Biochemist: Let's start with the two chains. The target is a SnoaL-like polyketide cyclase from Actinomycetes, possibly one domain of a longer protein.
Target sequence: MDLIALQRRVHQSWTDQRWHEWLHSCADDYRFQLTPTVHLGVEHTLTWSRAWFEAFPDYREQVRAVYSSDDAVAYELIGTGSSEADLTFLGQTLARHSPGAHFELHYAKVLVFNSDRKVTDDRQYLDPASLRDQLT
Starting nanobody: QVQLQESGGGLVQAGGSLRLSCAASGTVSSILFMGWYRQAPGKERELVAGITFNGMLEYADSVKSRFTISRDNAKNTVYLQMNSLKPEDTAVYYCAAIILGRLIRHYWGQGTQVTVSS

A model of the two together, with the target as the first chain:
């Protein structure tokens, strides 16, 4: 079993918006750590994903580095996109539409897999000020 | 326990149309995804079209612009409108659902045959 290949499949299915494949990769107890205090189950992660791609429909990511252990993969990302709408999640506007604005995010994620090769923990480590500052 | 009931398959001439429906019944909790897969003889089952609970759509490249998936929330039913059918669309079409209860569960219908004659 190659965890880096599994990470690539999870990452690519989300980026390509292939939701059936992404859902197939999720464990029953899947949790997405959007921030240290905001943790989402699979339904809310799909809600977040829709909000993200509505705000930044050209969003793309480039994997910079990948590190693996027995059951986890950590990876560094460069994400780029353009502001096309407000980023609104669960009734709150997290970033306002900034016409003509482009952004580049540098951040990291960790995926933890169970014995069935499904993601149980999906952790995002991103400075929200970086996105906010580029869109104002 | 969830059951998926398909209907609407049949024989049609190339260029024609069919509309498939799939209704979910039983102990239906949060439906995360419903959609249609197809399997032609000698080929693997492939996704044709799908829709998430919050309306995100997915289509195989081979059916884009010809097929449309839609959902009736009140009836837990999805529809696949298949236009401009080609002989290559001939397959058994299976409804599938991914449903969140205490666990994430995957359900399949029994399949309905679509045959497109040239």
């Amino acid at each position: 079993m190659d965890l880096i290949a599994l990470q690539r499949r999870v990452h690519q299915s989300w980026t390509d918006q292939r939701w059936h494949e992404w859902l197939h990769s999720c464990a029953d107890d899947y949790r997405f750590q959007l921030t240290p205090t905001v943790h989402l189950g699979v339904e809310h992660t799909l809600t977040w994903s829709r909000a993200w791609f509505e705000a930044f429909p050209d969003y793309r990511e480039q994997v910079r580095a990948v590190y693996s252990s027995d059951d986890a993969v950590a990876y560094e990302l460069i994400g780029t996109g353009s502001s096309e709408a407000d980023l609104t999640f669960l009734g709150q506007t997290l970033a306002r539409h900034s016409p003509g604005a482009h952004f580049e995010l540098h951040y990291a994620k960790v995926l933890v897999f169970n014995s069935d090769r499904k993601v149980t923990d999906d952790r995002q480590y991103l400075d929200p000020a970086s996105l906010r500052d580029q869109l104002t | 326990q969830v059951q998926l009931q398909e209907s609407g398959g049949g024989l049609v001439q190339a260029g024609g149309s069919l509309r498939l429906s799939c209704a979910a019944s039983g102990t239906v909790s949060s439906i995360l995804f419903m959609g249609w897969y197809r399997q032609a003889p000698g080929k693997e089952r492939e996704l044709v079209a799908g829709i998430t609970f919050n309306g995100m759509l997915e289509y195989a490249d081979s059916v884009k612009s010809r097929f449309t998936i839609s959902r009736d929330n009140a009836k837990n039913t999805v529809y696949l409108q298949m236009n401009s059918l080609k002989p290559e669309d001939t397959a058994v079409y299976y409804c599938a659902a991914i449903i969140l209860g205490r666990l994430i569960r995957h359900y399949w219908g029994q399949g309905t045959q679509v045959t497109v004659s040239s």
How does this design sit, and how far can we trust the picture?

Structural biologist: The structures and the effects on binding are all computed, inferred from how a structure prediction model scores each interface; nothing here is measured. Residues are numbered sequentially along each chain, not by an antibody scheme.

In the model, the nanobody covers helical target residues around Trp19 to His24 and Val42 to Arg50, plus the loop at Cys26 to Asp28. From CDR1, Leu32 rests on the target's Leu23, Val42 and Glu43, while Phe33 covers His20 and Leu23. Framework residues Tyr37 and Leu47 also touch His20. In CDR2, Thr52 meets Trp19, Phe53 lies on Glu43 and Leu46, and Met56 reaches Trp19, Leu46 and Arg50. Asn54 hydrogen-bonds through its side chain to the backbone of Leu46 and through its own backbone to Arg50. Glu58 hydrogen-bonds to His20 and to the backbone of Trp19 and His20. In CDR3, Ile98 touches Leu23, Leu100 touches Glu43, and Leu103 and Ile104 sit at Asp28.

Biochemist: That's our first baseline. Does p.Phe33Ile+p.Phe53Asp+p.Leu103Gly, one mutation in each CDR, weaken or strengthen binding to the target?

Structural biologist: Weakens, by a large predicted margin, so the baseline stands. The model no longer places the nanobody with confidence, so there are no new contacts to read. The variant gives up Phe33 on His20 and Leu23, Phe53 on Glu43 and Leu46, and Leu103 on Asp28. Asp53 would also bring negative charge towards Glu43, which may hurt, but the three effects can't be separated.

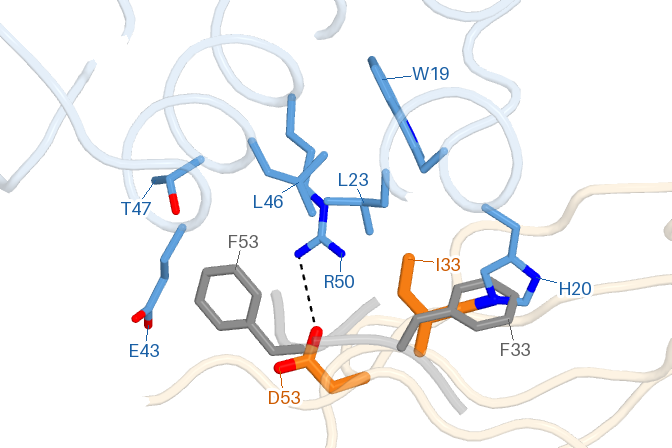
Close-up of p.Phe33Ile and p.Phe53Asp, with old side chains gray, new ones orange and target residues, including His20, Leu23, Glu43 and Leu46, blue. Here and below, any dashes link polar atoms that lie close in one sampled model; some don't hold up in repeat predictions, and the text doesn't count them.

Biochemist: Could p.His106Gln, late in CDR3, boost the binder's affinity for the target?

Structural biologist: No, it likely reduces binding, and the predicted drop is large. The baseline is unchanged. His106 makes only slight contact with the target's His24, and the variant has no reliable modelled placement. So little contact doesn't explain so big a loss.

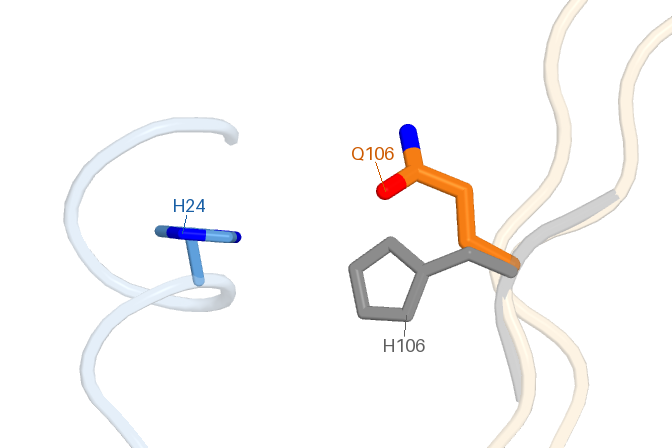
Close-up of p.His106Gln laid onto the earlier design's pose, near target His24.

Biochemist: Relative to the baseline, is the p.Asn54Gln variant a tighter or a looser binder?

Structural biologist: Looser, by prediction, so Asn54 stays. Gln54 keeps the backbone hydrogen bond to Arg50, but its side chain now bonds to Thr47 instead of the backbone of Leu46. The longer side chain probably can't keep the original bond, and the new one doesn't seem to make up for it.

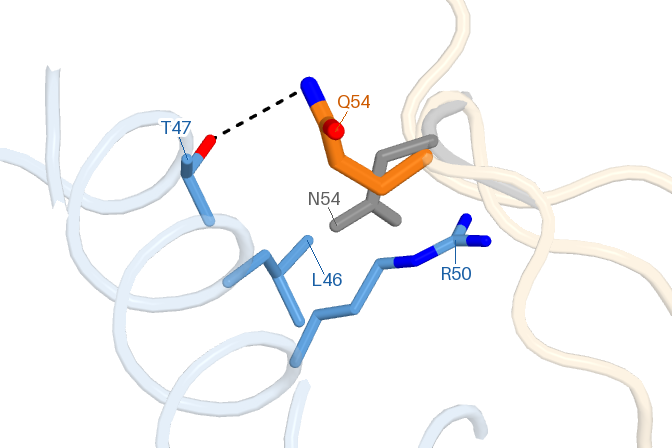
Close-up of p.Asn54Gln with target residues Leu46, Thr47 and Arg50.

Biochemist: Next in the panel is p.Phe33Pro+p.Ile98Phe+p.Ile104Thr. Does it make the binder stick better?

Structural biologist: No, predicted binding gets much worse, and the baseline holds. Again the model finds no dependable placement. At stake are Phe33 on His20 and Leu23, Ile98 on Leu23, and Ile104 at Asp28. Proline is small and rigid and lacks the aromatic ring of Phe33, a plausible part of the problem, but the trio doesn't show which mutation matters most.

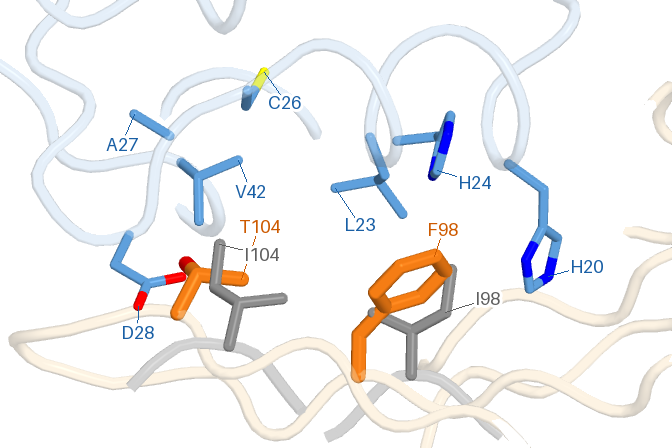
Close-up of p.Ile104Thr and p.Ile98Phe with target residues including Leu23, Cys26 and Asp28.

Biochemist: Does p.Phe33Ile, now on its own, weaken or strengthen binding?

Structural biologist: Weakens, and the predicted loss is large. Phe33 remains in the baseline. This isolates one mutation from the first variant, and it is enough to cost the model its confident placement. Isoleucine is greasy but not aromatic, so the flat ring over His20 and Leu23 is probably what counts.

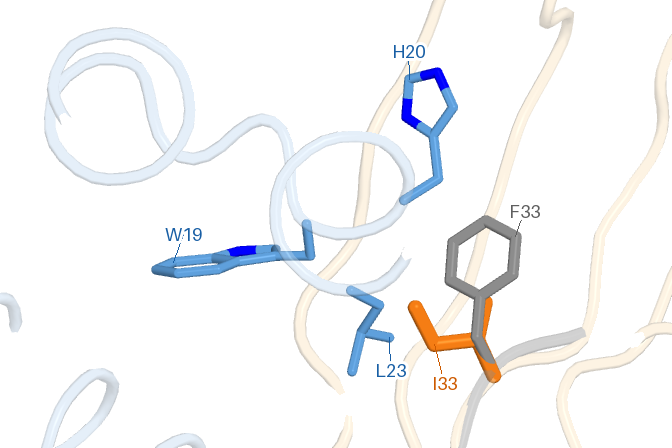
Close-up of p.Phe33Ile laid onto the earlier design's pose, with target residues Trp19, His20 and Leu23.

Biochemist: Could p.Leu32Val, next door in CDR1, improve affinity?

Structural biologist: No, it likely reduces binding by a lot, so Leu32 stays. Leu32 touches Leu23, Val42 and Glu43, and with valine the modelled placement is lost. Valine is just as hydrophobic but smaller, so it may fill this spot less well.

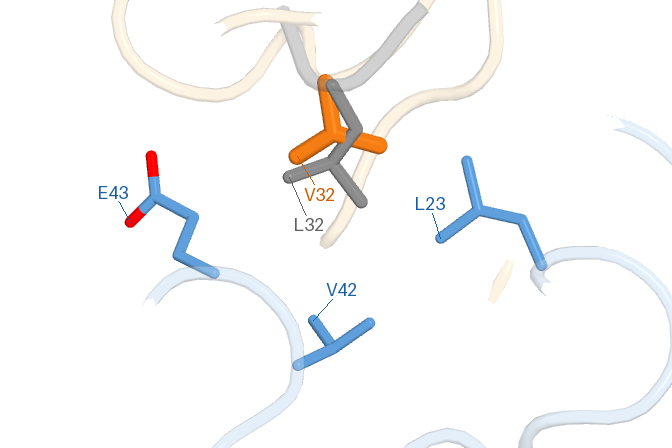
Close-up of p.Leu32Val laid onto the earlier design's pose, with target residues Leu23, Val42 and Glu43.

Biochemist: Is the p.Thr52Trp variant, in CDR2, tighter or looser than the baseline?

Structural biologist: Much looser, according to the prediction; the baseline keeps Thr52. This small residue sits against Trp19 of the target. Tryptophan could in principle stack there, but the model can't place the variant reliably. The likeliest reason is bulk: the space seems to suit a small side chain.

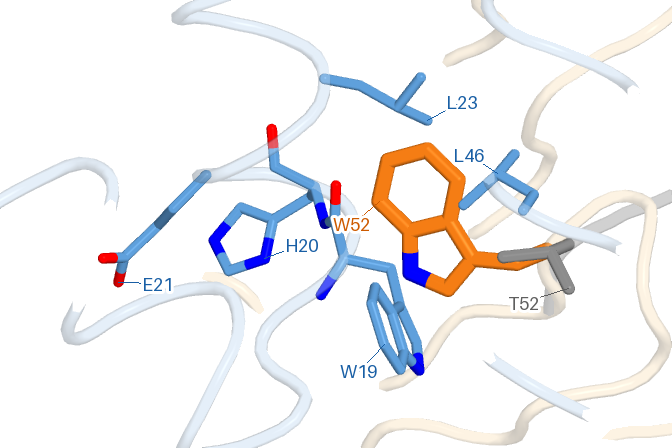
Close-up of p.Thr52Trp laid onto the earlier design's pose, with target residues including Trp19 and Leu46.

Biochemist: And p.Leu103Arg, in CDR3: does it help the binder stick?

Structural biologist: Yes, predicted binding improves, and Arg103 joins the baseline. Both the old leucine and the new arginine lie against Asp28. The gain probably comes from matching an acidic target residue with a positive side chain rather than a greasy one.

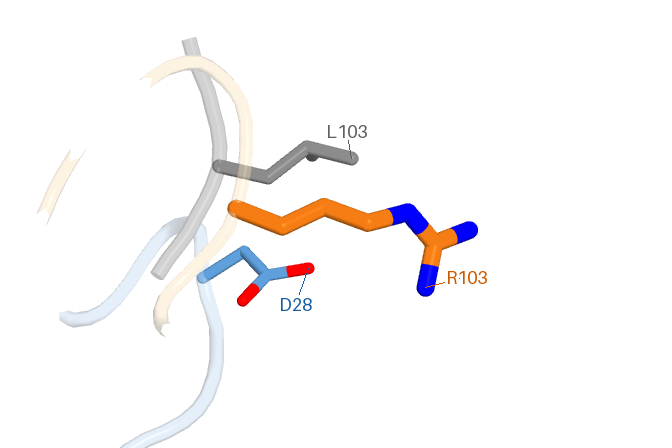
Close-up of p.Leu103Arg beside target Asp28.

Biochemist: With Arg103 in place, does p.Arg103Tyr weaken or strengthen binding?

Structural biologist: Weakens, in the model's view, so Arg103 stays. Tyr103 still contacts Asp28, but it carries no positive charge to set against that acid, which may be why it falls behind.

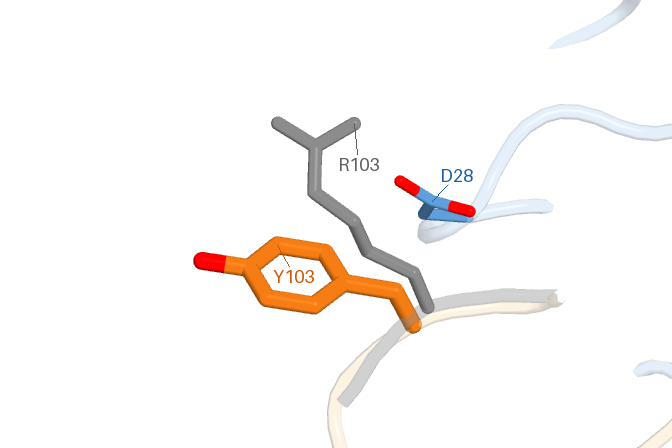
Close-up of p.Arg103Tyr beside target Asp28.

Biochemist: Back to CDR2. Could p.Asn54Asp raise affinity?

Structural biologist: No, it likely lowers it, and Asn54 is kept. Asp54 touches Thr47 and Arg50 and retains the backbone hydrogen bond to Arg50, while Met56 picks up Ser49. What disappears is the side-chain bond to the backbone of Leu46, the same loss seen with glutamine. That bond looks important.

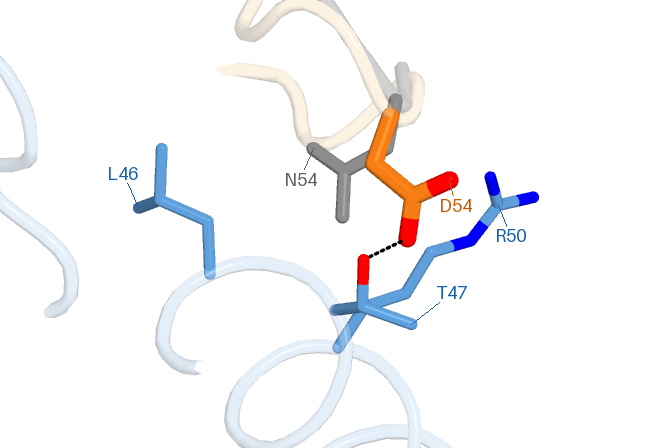
Close-up of p.Asn54Asp with target residues Leu46, Thr47 and Arg50.

Biochemist: Relative to the baseline, is p.Ile104Leu+p.Arg105Leu+p.His106Glu tighter or looser?

Structural biologist: Much looser, by prediction, so none of the three is carried forward. Leu104 keeps its backbone hydrogen bond to Asp28, but its side chain moves from Asp28 to Cys26. Residue 105 has no steady target contact either way. Glu106 gains a hydrogen bond to His20, as does Tyr37, while Leu47 and the side chain of Glu58 lose their contacts with His20. These mixed changes don't account for so large a drop, or show which mutation drives it.

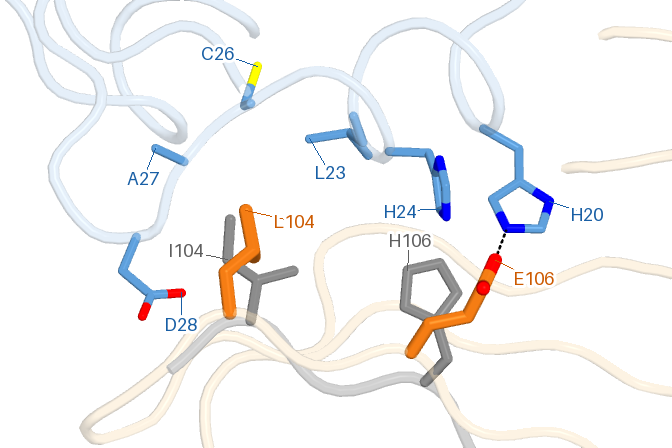
Close-up of p.Ile104Leu and p.His106Glu with target residues including His20, Cys26 and Asp28.

Biochemist: Does p.Phe53Trp, one aromatic for another, make the binder stick better?

Structural biologist: No, predicted binding is far worse, and Phe53 stays. Trp53 still lies on Glu43 but loses Leu46. The larger ring system probably fits less well where phenylalanine reaches both.

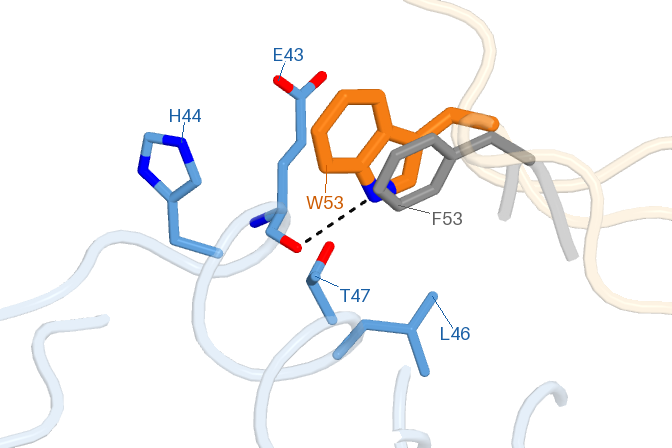
Close-up of p.Phe53Trp with target residues including Glu43 and Leu46.

Biochemist: Does p.Leu100Arg, in CDR3, weaken or strengthen binding?

Structural biologist: Strengthens, by prediction, and Arg100 enters the baseline beside Arg103. Leu100 only rested against Glu43. Arg100 forms a salt bridge with Glu43 and a hydrogen bond to the backbone of Asp28, and Asn54 now also touches Leu46. Opposite charge is the likely benefit.

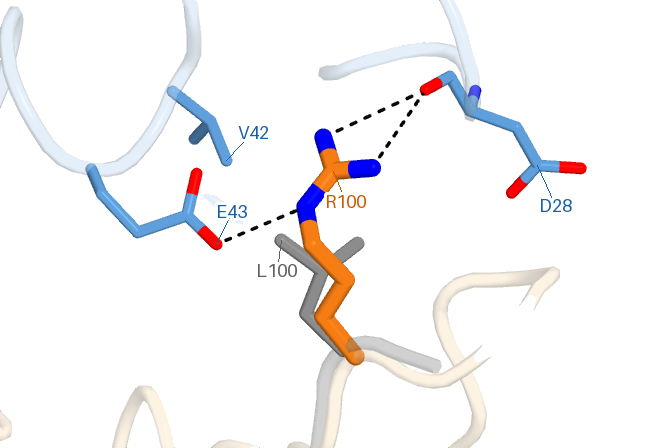
Close-up of p.Leu100Arg with target residues Asp28, Val42 and Glu43.

Biochemist: Could p.Arg103Asn boost affinity in this new baseline?

Structural biologist: No, binding likely stays level, so the baseline keeps Arg103. Here Arg103 forms a salt bridge with Asp28, while Asn103 hardly reaches it. Ile104 also loses its backbone bond to Asp28, and His106 its contact with His24. Against that, Ile98 gains His20, Arg100 gains packing on Glu43 and Ile104 gains Cys26. These may offset the losses, so the salt bridge at 103 doesn't look essential.

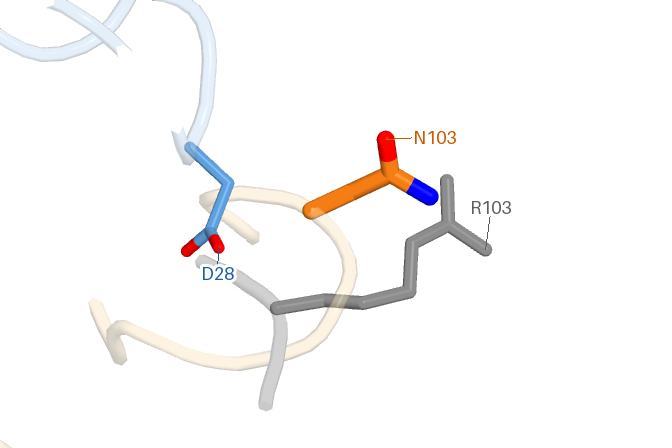
Close-up of p.Arg103Asn beside target Asp28.

Biochemist: Is the p.Leu32Asn variant tighter or looser than the baseline?

Structural biologist: Looser, the model predicts, and Leu32 stays. Asn32 gains a hydrogen bond to Glu43 and keeps Leu23 but drops Val42. Arg100 shifts too: it contacts Val42 and the backbone of Ala27, but gives up its salt bridge with Glu43. A polar side chain probably suits this largely greasy patch less well.

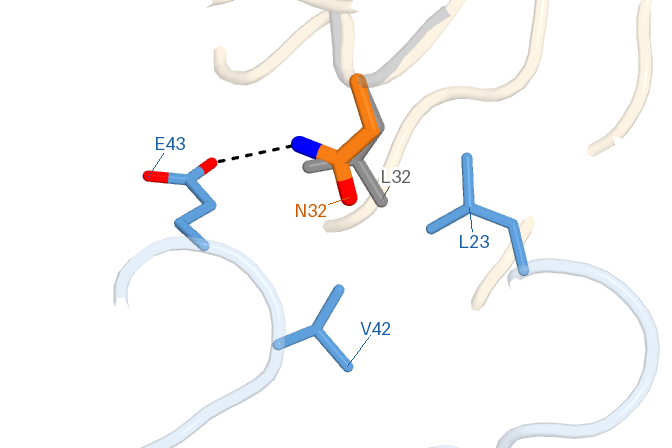
Close-up of p.Leu32Asn with target residues Leu23, Val42 and Glu43.

Biochemist: Now a trio: p.Phe33Trp+p.Leu57Thr+p.His106Glu. Does it improve binding?

Structural biologist: Yes, predicted binding improves, and all three mutations are carried forward. Trp33 keeps His20 and Leu23 and adds Trp19. Glu106 hydrogen-bonds to both His20 and His24, where His106 only touched His24. Thr57 has just a faint contact with Gln17 and Trp19. Elsewhere, Tyr37 bonds to His20, Met56 reaches Ser49 and Ile98 meets His20, while Leu47 and the Glu58 side chain let go of His20. The wider aromatic and the acid facing two histidines are plausible contributors, but the trio can't divide the credit.

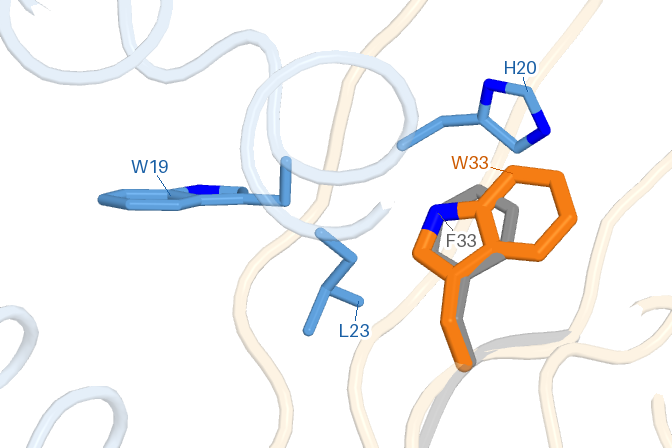
Close-up of p.Phe33Trp with target residues Trp19, His20 and Leu23.

Biochemist: What if two of those are reversed and Glu58 is shortened: does p.Trp33Phe+p.Glu58Asp+p.Glu106His weaken or strengthen binding?

Structural biologist: Weakens, by prediction, so the baseline is untouched. Phe33 loses Trp19, His106 loses the hydrogen bonds to His20 and His24, and Asp58 keeps its bond to the backbone of Trp19 but not that of His20. Each loss could matter, and the shorter Asp58 may simply reach less far, but they come as a package.

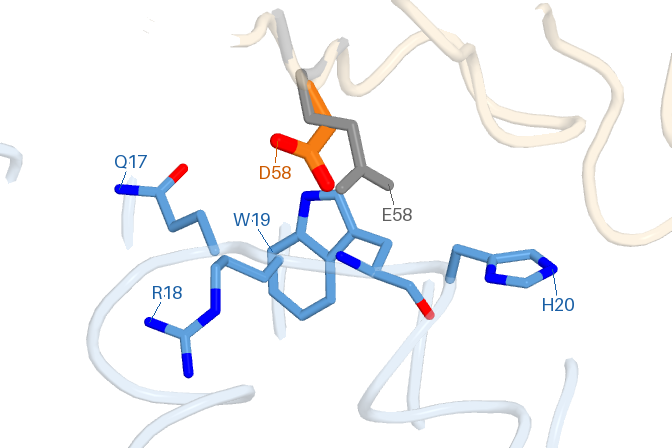
Close-up of p.Glu58Asp with target residues Gln17, Arg18, Trp19 and His20.

Biochemist: Could p.Thr57Ser, in CDR2, raise affinity?

Structural biologist: No, binding likely stays level, and Thr57 is kept. Its faint touch on Gln17 and Trp19 vanishes with serine. Since the two residues are alike in polarity and there was little contact to lose, a steady result makes sense.

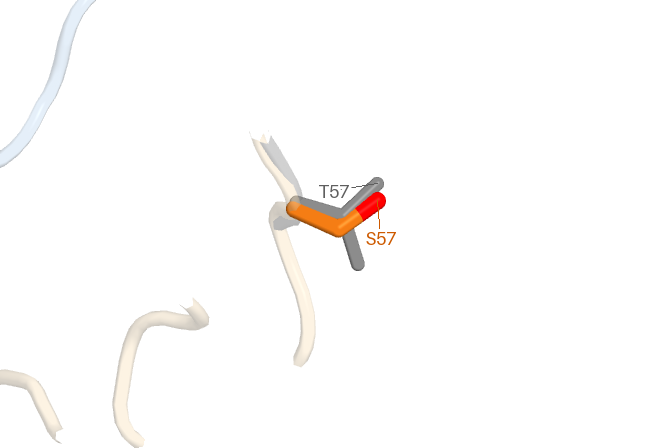
Close-up of p.Thr57Ser, with no target residue close enough to be drawn.

Biochemist: So where does that leave the design?

Structural biologist: The best design is the baseline with Trp33, Thr57, Arg100, Arg103 and Glu106, predicted to bind far better than the starting nanobody.
Final design: QVQLQESGGGLVQAGGSLRLSCAASGTVSSILWMGWYRQAPGKERELVAGITFNGMTEYADSVKSRFTISRDNAKNTVYLQMNSLKPEDTAVYYCAAIIRGRRIREYWGQGTQVTVSS

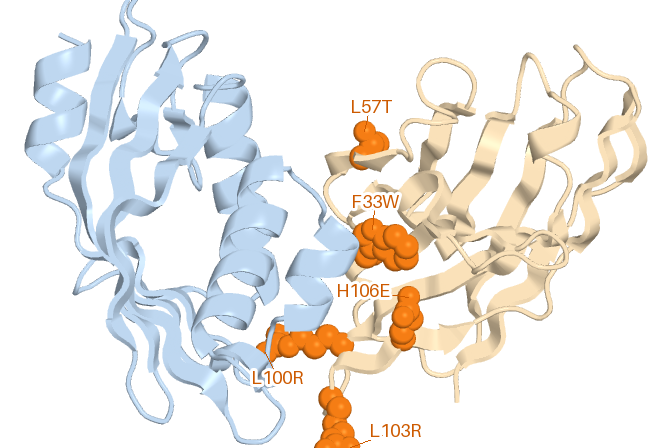
The whole final complex, with the target pale blue, the binder pale orange and the side chains that differ from the start shown as orange spheres.

Biochemist: What does this target want from a binder, then?

Structural biologist: For the patch around His20, Leu23 and Leu46, the predictions favor well-fitted hydrophobic and aromatic side chains. Position 33 wants an aromatic: isoleucine fails alone, and tryptophan arrives in a favorable trio. Position 32 wants leucine, not the smaller valine or polar asparagine, and 53 prefers phenylalanine to tryptophan. Position 52 should stay small.

Asn54 is worth protecting, since both replacements lose its side-chain bond to the Leu46 backbone and rank lower. Near the acidic residues, arginine at 100 pairs with Glu43. At 103, arginine beats leucine and tyrosine by Asp28, though asparagine does about as well in the later baseline.

Other lessons are looser. Glu106 looks promising opposite His20 and His24, but it was never tested alone, and it also appears in a trio that fares badly. Glutamine there is strongly disfavored, for unclear reasons. Keeping Glu58 and the isoleucines at 98 and 104 is the cautious choice, as their replacements were tried only in combinations. Position 57 tolerates threonine or serine. Above all, the predictions advise against swapping in bulk at 52 or 53, or trimming the side chains at 32 and 33. Whether any of these designs truly binds is still unknown.